# A minibinder interface on a Paenibacillus GGDEF domain-containing protein

A phenylalanine stands out on one helix of this site, an aromatic ring on a surface otherwise rich in arginine and lysine. It belongs to the target, a GGDEF domain-containing protein from Paenibacillus, which is paired here with a 71-residue minibinder. Every structure and every conclusion about binding below comes from computational prediction, not measurement.

Target sequence: MKYYGRIYTVLIVIGFQLVDFLNRSYNHLGFNYVDVLSYALTLTAGYLIGRKYDQAVFYSQRDELTTLYNRRFLSNFFSRLSPSGHTKYFVLIIDCDNFKTINDSHGHHMGDLVLQKAGTILRASTRKQDIVARWGGDEFVIIGQYDDKEAMGNFMQRLDEQFRTMSSDLGFPATISLGYSLYPDHSEELHELLRLADRNMYVSKEGKKKPF

Starting binder: MKKPKYKFYIPAPDGDPDNDGAGVLEFDDEEDFQDFIEALEDRYFPTNPDGYPNYSSYIETIREYIAEKKR

Folding the sequences together gives this model.
Amino acid sequence: MKYYGRIYTVLIVIGFQLVDFLNRSYNHLGFNYVDVLSYALTLTAGYLIGRKYDQAVFYSQRDELTTLYNRRFLSNFFSRLSPSGHTKYFVLIIDCDNFKTINDSHGHHMGDLVLQKAGTILRASTRKQDIVARWGGDEFVIIGQYDDKEAMGNFMQRLDEQFRTMSSDLGFPATISLGYSLYPDHSEELHELLRLADRNMYVSKEGKKKPF
Amino acid sequence: MKKPKYKFYIPAPDGDPDNDGAGVLEFDDEEDFQDFIEALEDRYFPTNPDGYPNYSSYIETIREYIAEKKR
Repeated sequence: MKYYGRIYTVLIVIGFQLVDFLNRSYNHLGFNYVDVLSYALTLTAGYLIGRKYDQAVFYSQRDELTTLYNRRFLSNFFSRLSPSGHTKYFVLIIDCDNFKTINDSHGHHMGDLVLQKAGTILRASTRKQDIVARWGGDEFVIIGQYDDKEAMGNFMQRLDEQFRTMSSDLGFPATISLGYSLYPDHSEELHELLRLADRNMYVSKEGKKKPF
Repeated sequence: MKKPKYKFYIPAPDGDPDNDGAGVLEFDDEEDFQDFIEALEDRYFPTNPDGYPNYSSYIETIREYIAEKKR
């Protein structure tokens, strides 16, 4: 939950205020405006501290350049999956074609913009429950519920089309290569699933780009 | 005066032949940017029958949210 910090810190403060209220009631003490102000100030402080915690969590889970999730968050999400469930998941690798050439020809600022545009495309093309992460410099990983091969093929085709549109808008090639594997069918281990997905990456291009 | 620290790229709407509708939303405050991303992720987006977002509807929804934010 992205609001845990401010919710829990406020609840903790309310708990302390309840104890204080009960103690005053037991000792037959009243409340004055200073007591009310103190409650307001401690609630405000609790909320602000909790908000700072939530901000720290937000940035600790995300890639600074693209604001997608980072590798650590995706790995933690994967570790919580259960192979005994009836739900299958795809693990999709997306690799930006010729990204080094883009940086060399157009500068690192253009490479960063390409990655930011990629982040928006990926976010716009995935379901709310799908996990989209920047795995490396020019690599992205998506984990989502697998329906069937046709749905997966349609999804991958839509991604390819959006990146081809981006390439046209930029005026230079910024296409992608795609490959996927299935949890738990192919493996229960993330790194093996990523390896298999990487080997399957030739599907989006007729040529063999990565001979793994 | 201040250089924006955070940028969010917005693709052109479908059918824009010159990409004239593409843009970059800029933020100079971390909290405002975080609030934007979190609100965007919490927002409902229309979906196709297969459960994936309709890309054009997603972009339109973002543009509507940005317009609301500017008020």

That phenylalanine, target Phe58, lies against Gln34, Ile37 and Glu38 of the binder's helix 1. The binder's strand 1 meets target Lys117 and Thr120, while helix 2 and the loop before it cover target Arg123 to Arg127. Each trial makes one or two substitutions in the best design so far and is compared with that design.

## Helix 1

Trial 1 combines p.Phe8Leu, at a strand 1 residue that grazes target Thr120 and Arg123, with p.Glu41Ser, at a helix 1 residue that forms a salt bridge with target Arg62. By the model, the variant is less likely to bind. Leu8 remains peripheral, Ser41 rests against target Lys128, and the binder shifts. Losing the charge pair is a plausible cause, although neither substitution is tested alone.

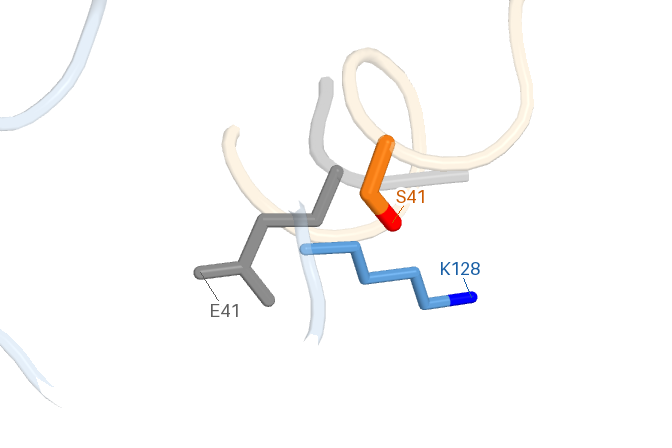
The p.Glu41Ser site near target Lys128, with the old binder overlaid on the new pose; close-ups show the old side chain in gray, the new in orange and target residues in blue. In every panel, a dashed line is a polar contact in that particular model; some don't hold up in repeat predictions, and the text doesn't count them.

In trial 2, p.Gln34His alters a contact with target Gln55 and Phe58, and p.Glu41Leu replaces the partner of target Arg62. The model finds binding far less likely and cannot place the binder reliably. Leucine offers arginine no countercharge, which may matter, but the histidine could also contribute.

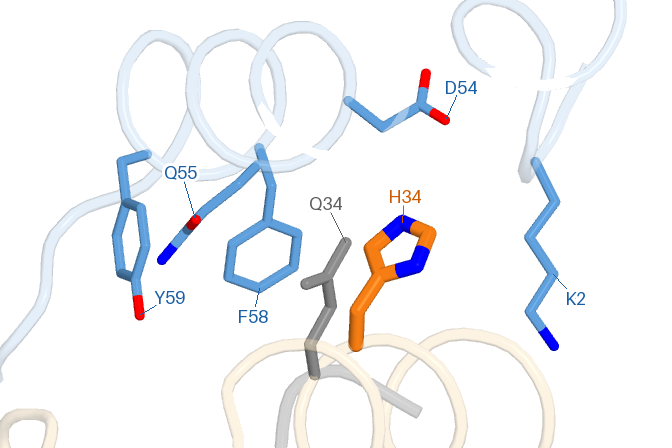
The p.Gln34His site with target Lys2, Asp54, Gln55, Phe58 and Tyr59.

Trial 3 makes p.Glu31Leu, where the glutamate lies along target Arg51 and pairs with its charge. The predicted likelihood of binding is about the same, and the glutamate stays. Leu31 keeps the side-chain contact while binder Asp35 takes over the salt bridge, which probably compensates.

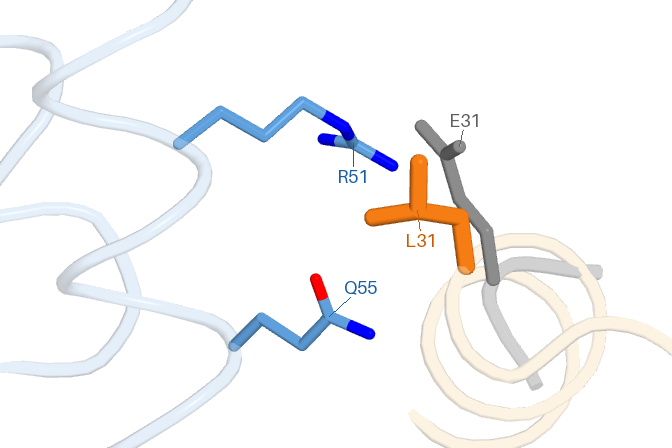
The p.Glu31Leu site with target Arg51 and Gln55.

## The loops and the acidic side chains

Trial 4 introduces p.Asn19Ser at a loop position with no persistent target contact. The model sees essentially no difference, and the substitution is not kept. Serine likewise stays clear of the target, so a neutral result is unsurprising.

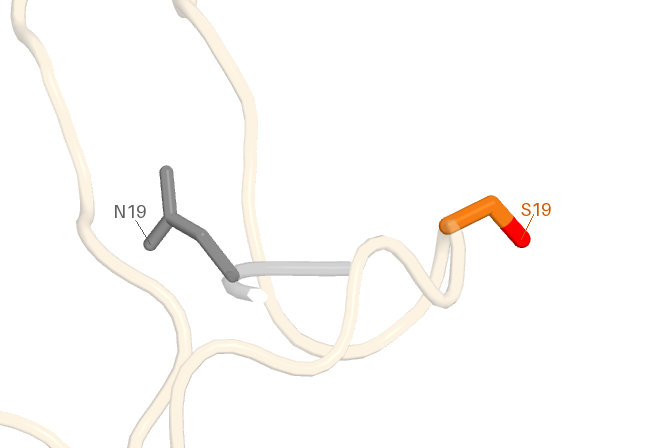
The p.Asn19Ser site, old binder overlaid on the new pose, with no target residue near enough to draw.

Trial 5 pairs p.Glu41Gln, at the salt bridge to target Arg62, with p.Pro53Asp, at a loop proline resting on target Ser125, Thr126 and Arg127. This variant is much less likely to bind, by the model, and has no dependable placement. Glutamine preserves glutamate's shape without its charge, and aspartate lacks proline's rigid, nonpolar ring; either loss could be responsible.

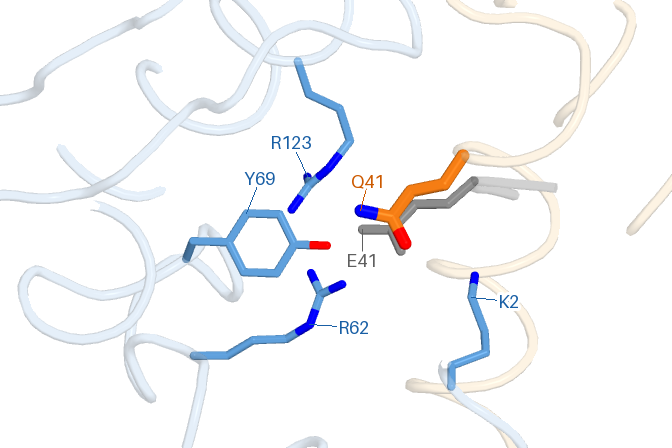
The p.Glu41Gln site, overlaid on the earlier pose, with target Lys2, Arg62, Tyr69 and Arg123.

In the same loop, trial 6 makes p.Asp50Tyr and p.Gly51Trp. The aspartate pairs with target Arg158, and the glycine only brushes target Arg127. Binding becomes far less likely in the prediction, with no trustworthy pose. Two large rings may crowd the loop, while also costing it a charge pair and glycine's backbone freedom.

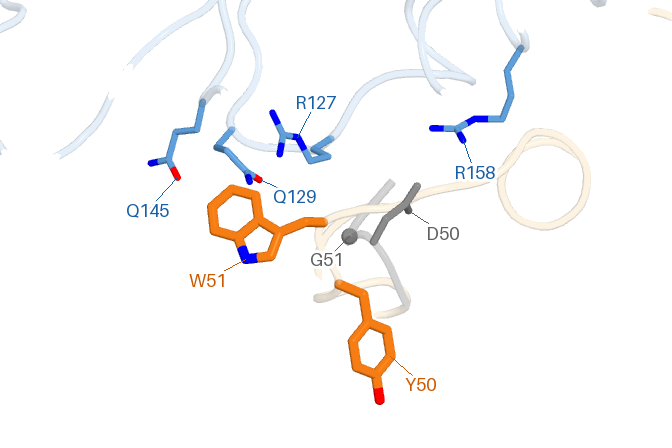
The p.Asp50Tyr and p.Gly51Trp sites, overlaid on the earlier pose, with target Arg127, Gln129, Gln145 and Arg158.

Trial 7 tests p.Phe8Trp, at the light contact with target Thr120 and Arg123, together with p.Glu41Lys, opposite target Arg62. The model judges the result less likely to bind. Trp8 settles against target Arg123, and Lys41 makes a backbone hydrogen bond with target Lys128, but the salt bridge is gone and binder Glu38 leaves target Phe58. All four replacements of Glu41 remove its negative charge and accompany a decline, which suggests that the charge matters, though each comes with a second substitution.

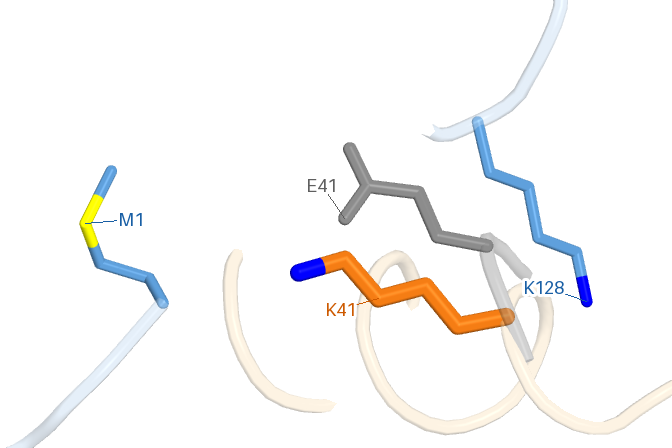
The p.Glu41Lys site with target Met1 and Lys128, old binder overlaid on the new pose.

Trial 8 shortens a residue touching target Lys2 and Phe58 through p.Glu38Asp, while p.Tyr58Glu replaces a helix 2 ring lying on target Arg123 and Ala124. By the model, binding is far less likely, and the pose is uncertain. Aspartate may fall short of its partners, or a carboxylate may be poorly suited to covering alanine's methyl group.

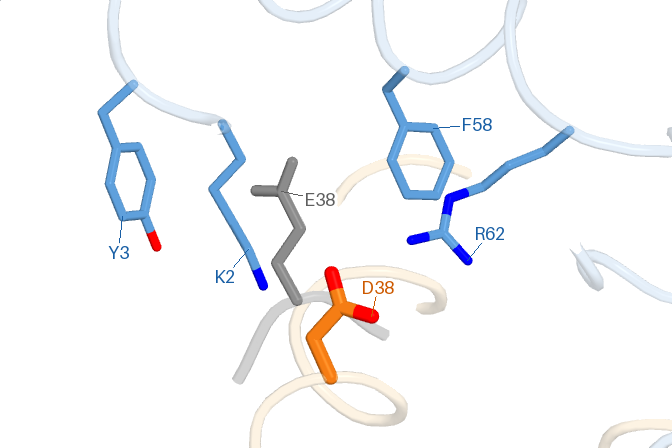
The p.Glu38Asp site, overlaid on the earlier pose, with target Lys2, Tyr3, Phe58 and Arg62.

Trial 9 makes p.Phe45Lys in the loop after helix 1, where the phenylalanine has no lasting target contact. The variant is more likely to bind, by the model, and becomes the best design so far. Lys45 hydrogen-bonds to the backbone of target Arg123 and Thr126. Carbonyl oxygens near the end of a helix often lack partners, which may explain why a long, positive donor suits this spot despite the basic surroundings.

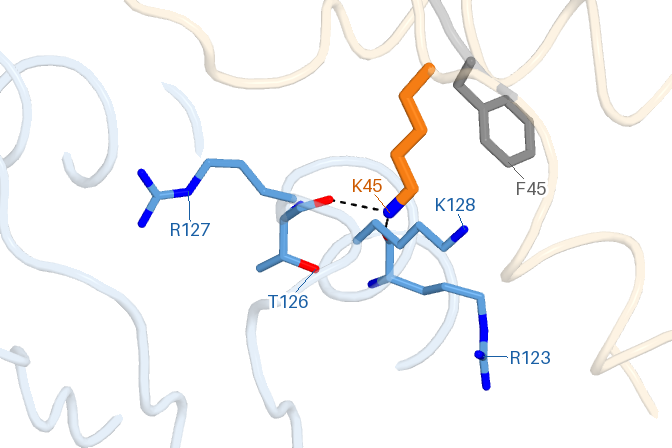
The p.Phe45Lys site with target Arg123, Thr126, Arg127 and Lys128.

## Strand 1, its loop and the flanking helices

Trial 10 combines p.Tyr9Pro with p.Asp42Glu. Tyr9 lies across target Gln116, Lys117 and Thr120, hydrogen-bonding to the last two, and Asp42 pairs with target Lys2. The predicted chance of binding falls. Glu42 reaches target Lys128 as well as Lys2, and Pro9 retains the backbone bond to Thr120, but the bond to Lys117 disappears and binder Pro11 leaves Thr120. Proline, a poor fit for most strands, is the likelier cause.

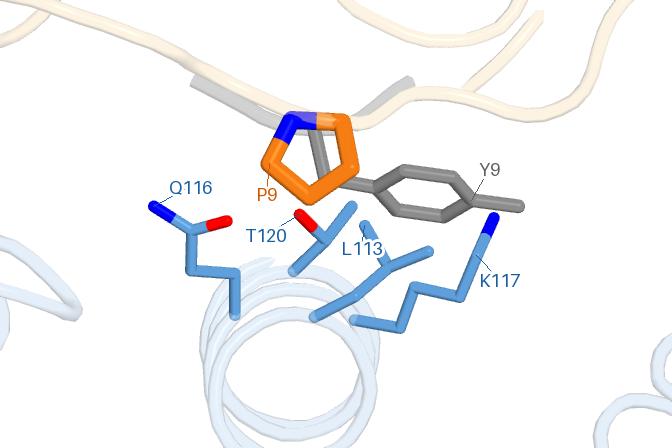
The p.Tyr9Pro site with target Leu113, Gln116, Lys117 and Thr120.

In trial 11, p.Pro13Phe changes a loop residue without a stable target contact, and p.Gln34Ile changes one that now touches target Gln55, Phe58 and Tyr59. The model rates this design more likely to bind, and both substitutions are carried forward. Ile34 keeps those neighbors, though not the backbone hydrogen bond to Tyr59, and Phe13 skims target Gln162 and Thr165. Binder Pro11 also gains contact with target Lys117 and Ile121. A nonpolar side chain plausibly suits the aromatic patch, but the gain could come from either substitution.

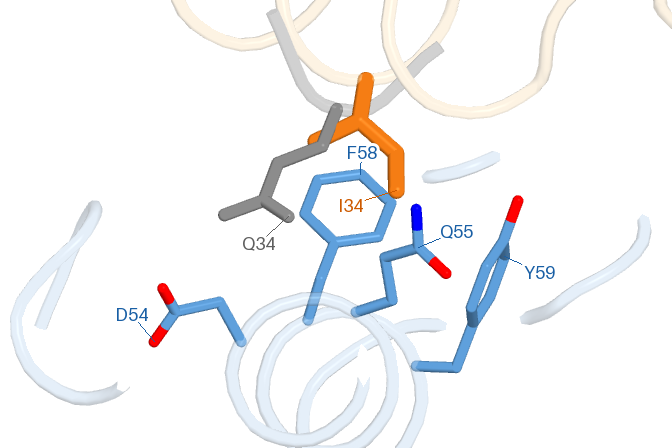
The p.Gln34Ile site with target Asp54, Gln55, Phe58 and Tyr59.

Trial 12 makes p.Pro11Asp, where the proline nestles among target Lys117, Thr120, Ile121 and Met166. Binding is less likely, according to the model. Asp11 only grazes Lys117 and Thr120, and binder Ala12 moves in against Lys117 and Ile121. This lone substitution suggests that the partly hydrophobic hollow prefers a compact nonpolar ring to an acid, even with a lysine nearby.

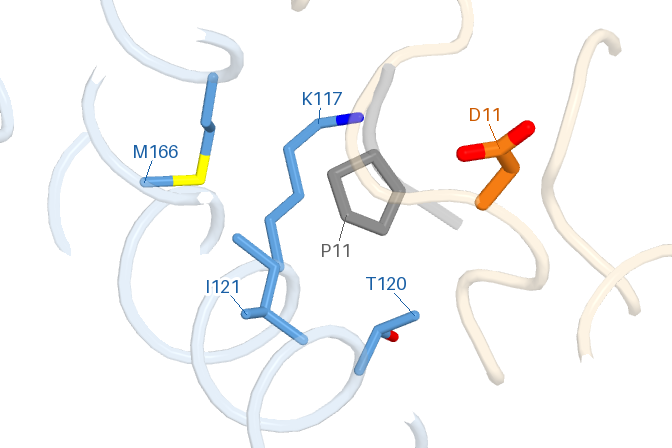
The p.Pro11Asp site with target Lys117, Thr120, Ile121 and Met166.

Trial 13 joins p.Ala12Lys, at a contact with target Asp169, to p.Tyr58Val, at the helix 2 contact with target Arg123 and Ala124. Together they make binding more likely in the model, giving a new best design so far. Lys12 forms a backbone hydrogen bond with target Gln162, with no salt bridge to Asp169. Val58 still covers Ala124, while binder Leu40 and Glu41 close on Arg123. The smaller side chain may make room for them and, unlike the glutamate of trial 8, stays nonpolar, although its share of the gain is unknown.

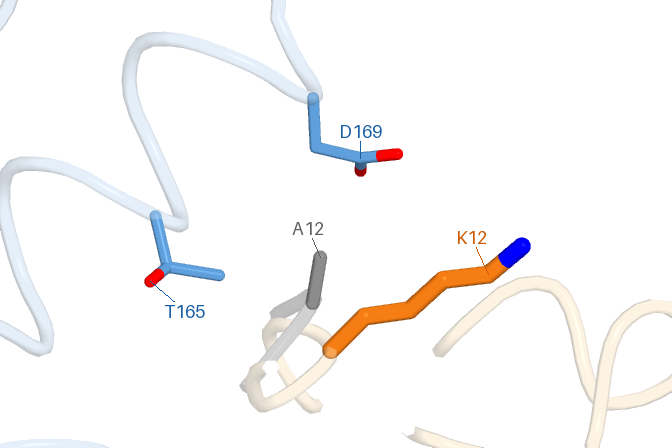
The p.Ala12Lys site with target Thr165 and Asp169.

## The rim and the binder's tyrosines

Trial 14 changes two loops: p.Asp29Thr replaces a salt-bridge partner of target Arg51, and p.Asn48Thr a residue leaning on target Arg158. The model leaves the likelihood of binding roughly unchanged, and neither is retained. Thr29 loses its contact, and Thr48 only brushes Arg158. Binder Glu31 and Asp50 also serve these arginines, perhaps making such contacts dispensable.

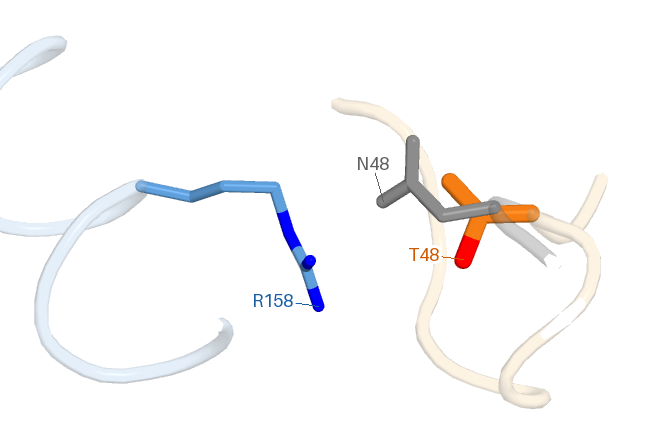
The p.Asn48Thr site with target Arg158.

Trial 15 makes p.Tyr9Lys and p.Tyr52Leu. Tyr9 now rests on target Leu113 and Gln116, with its backbone bond to Thr120; Tyr52 touches target Phe155 and Arg127, hydrogen-bonding to the latter. The variant is far less likely to bind, by the model, which settles on no reliable pose. Lys9 would bring positive charge near target Lys117, and Leu52 lacks both ring and hydroxyl, so either could contribute.

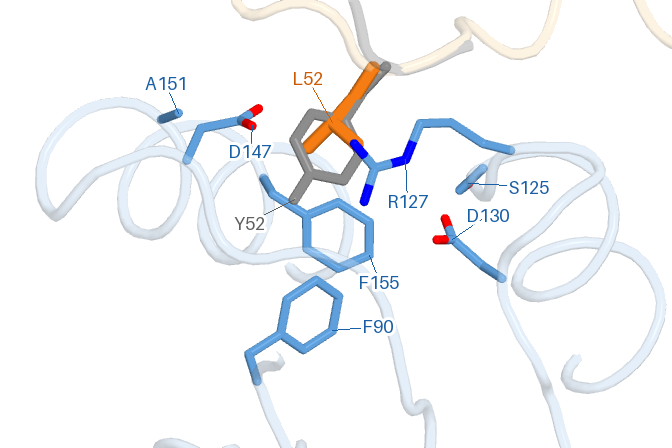
The p.Tyr52Leu site with target Phe90, Ser125, Arg127, Asp130, Asp147, Ala151 and Phe155.

Trial 16 combines p.Pro53Asp, at the contact with target Ser125 to Arg127, and p.Tyr55Trp, at a helix 2 ring spanning target Thr120, Ile121, Ala124 and Gln162. The modelled likelihood of binding drops sharply. Asp53 abandons the proline's partners for target Arg158, which loses its salt bridge to binder Asp50, and Trp55 keeps only Thr120 and Ala124. Binder Asp14 also approaches the like charge of target Glu161. With trial 5, this casts suspicion on p.Pro53Asp without isolating it.

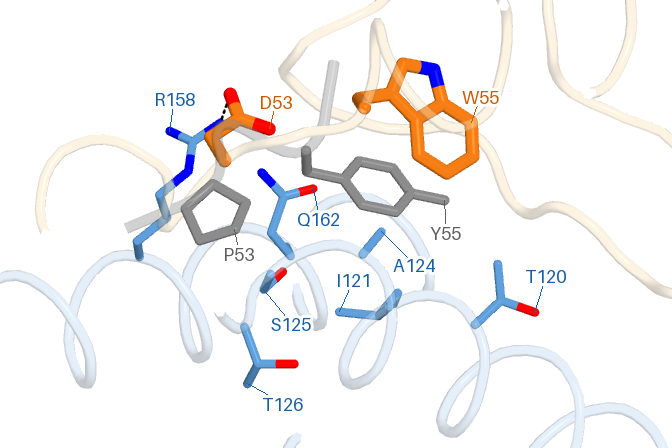
The p.Tyr55Trp and p.Pro53Asp sites with target Thr120, Ile121, Ala124, Ser125, Thr126, Arg158 and Gln162.

Trial 17 tests p.Tyr9Thr, at the contact with target Leu113, Gln116 and Thr120, alongside p.Tyr52Trp, at the contact with target Arg127 and Phe155. By the model, this design is less likely to bind. Thr9 hydrogen-bonds to Gln116 but leaves Leu113, while Trp52 adds target Phe90 and Arg158 but loses the hydrogen bond to Arg127. Binder Pro11 also parts from target Met166. The new contacts apparently fail to offset these losses.

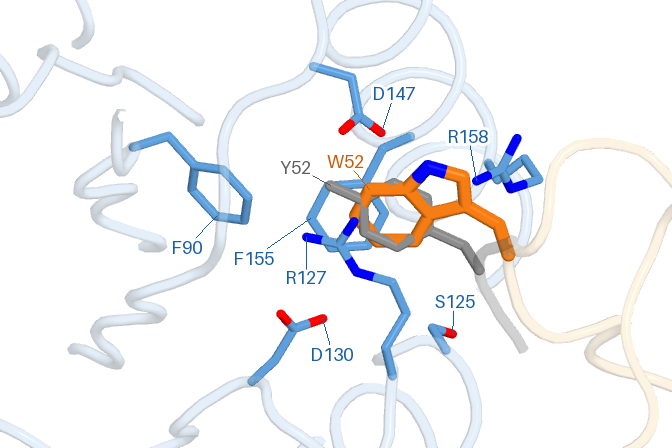
The p.Tyr52Trp site with target Phe90, Ser125, Arg127, Asp130, Asp147, Phe155 and Arg158.

## The interface as a whole

The best design overall comes from trial 13 and carries p.Ala12Lys, p.Pro13Phe, p.Gln34Ile, p.Phe45Lys and p.Tyr58Val. By the model, it is far more likely to bind than the starting design, and its interface is predicted with confidence.

Final binder: MKKPKYKFYIPKFDGDPDNDGAGVLEFDDEEDFIDFIEALEDRYKPTNPDGYPNYSSVIETIREYIAEKKR

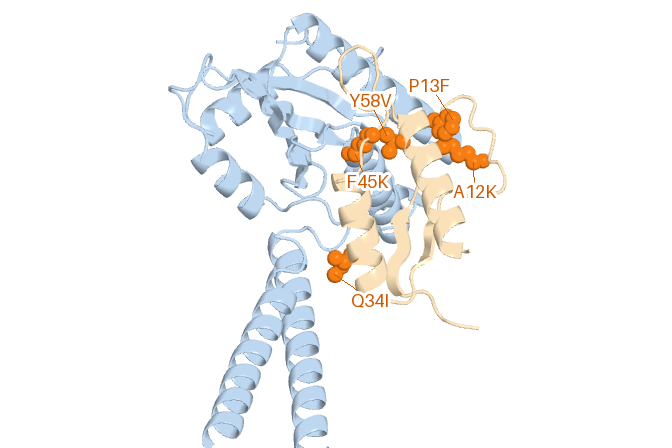
The final complex, with the target in pale blue, the binder in pale orange and side chains that differ from the start as orange spheres.

The predictions favor nonpolar binder side chains on the target's hydrophobic patches: Ile34 and Ile37 against Phe58, Pro11 against Ile121 and Met166, and Val58 against Ala124. They favor keeping binder Pro53 on the target's Ser125 to Arg127 stretch, and tyrosines at binder positions 9, 52 and 55. Among charged binder residues, they favor Glu41 facing target Arg62, Asp50 facing target Arg158, and Lys45 donating hydrogen bonds to the target backbone. The evidence is most direct for positions 11 and 45, which are changed alone; the other preferences rest on paired substitutions or modelled contacts.

Binder positions 19, 29, 31 and 48 tolerate the replacements tried. The predictions disfavor removing the charge at position 41, putting large rings at 50 and 51, and placing acids at 11, 53 or 58. Basic as this target surface is, they favor acids that pair with a specific arginine or lysine, and nonpolar cover for the patches between.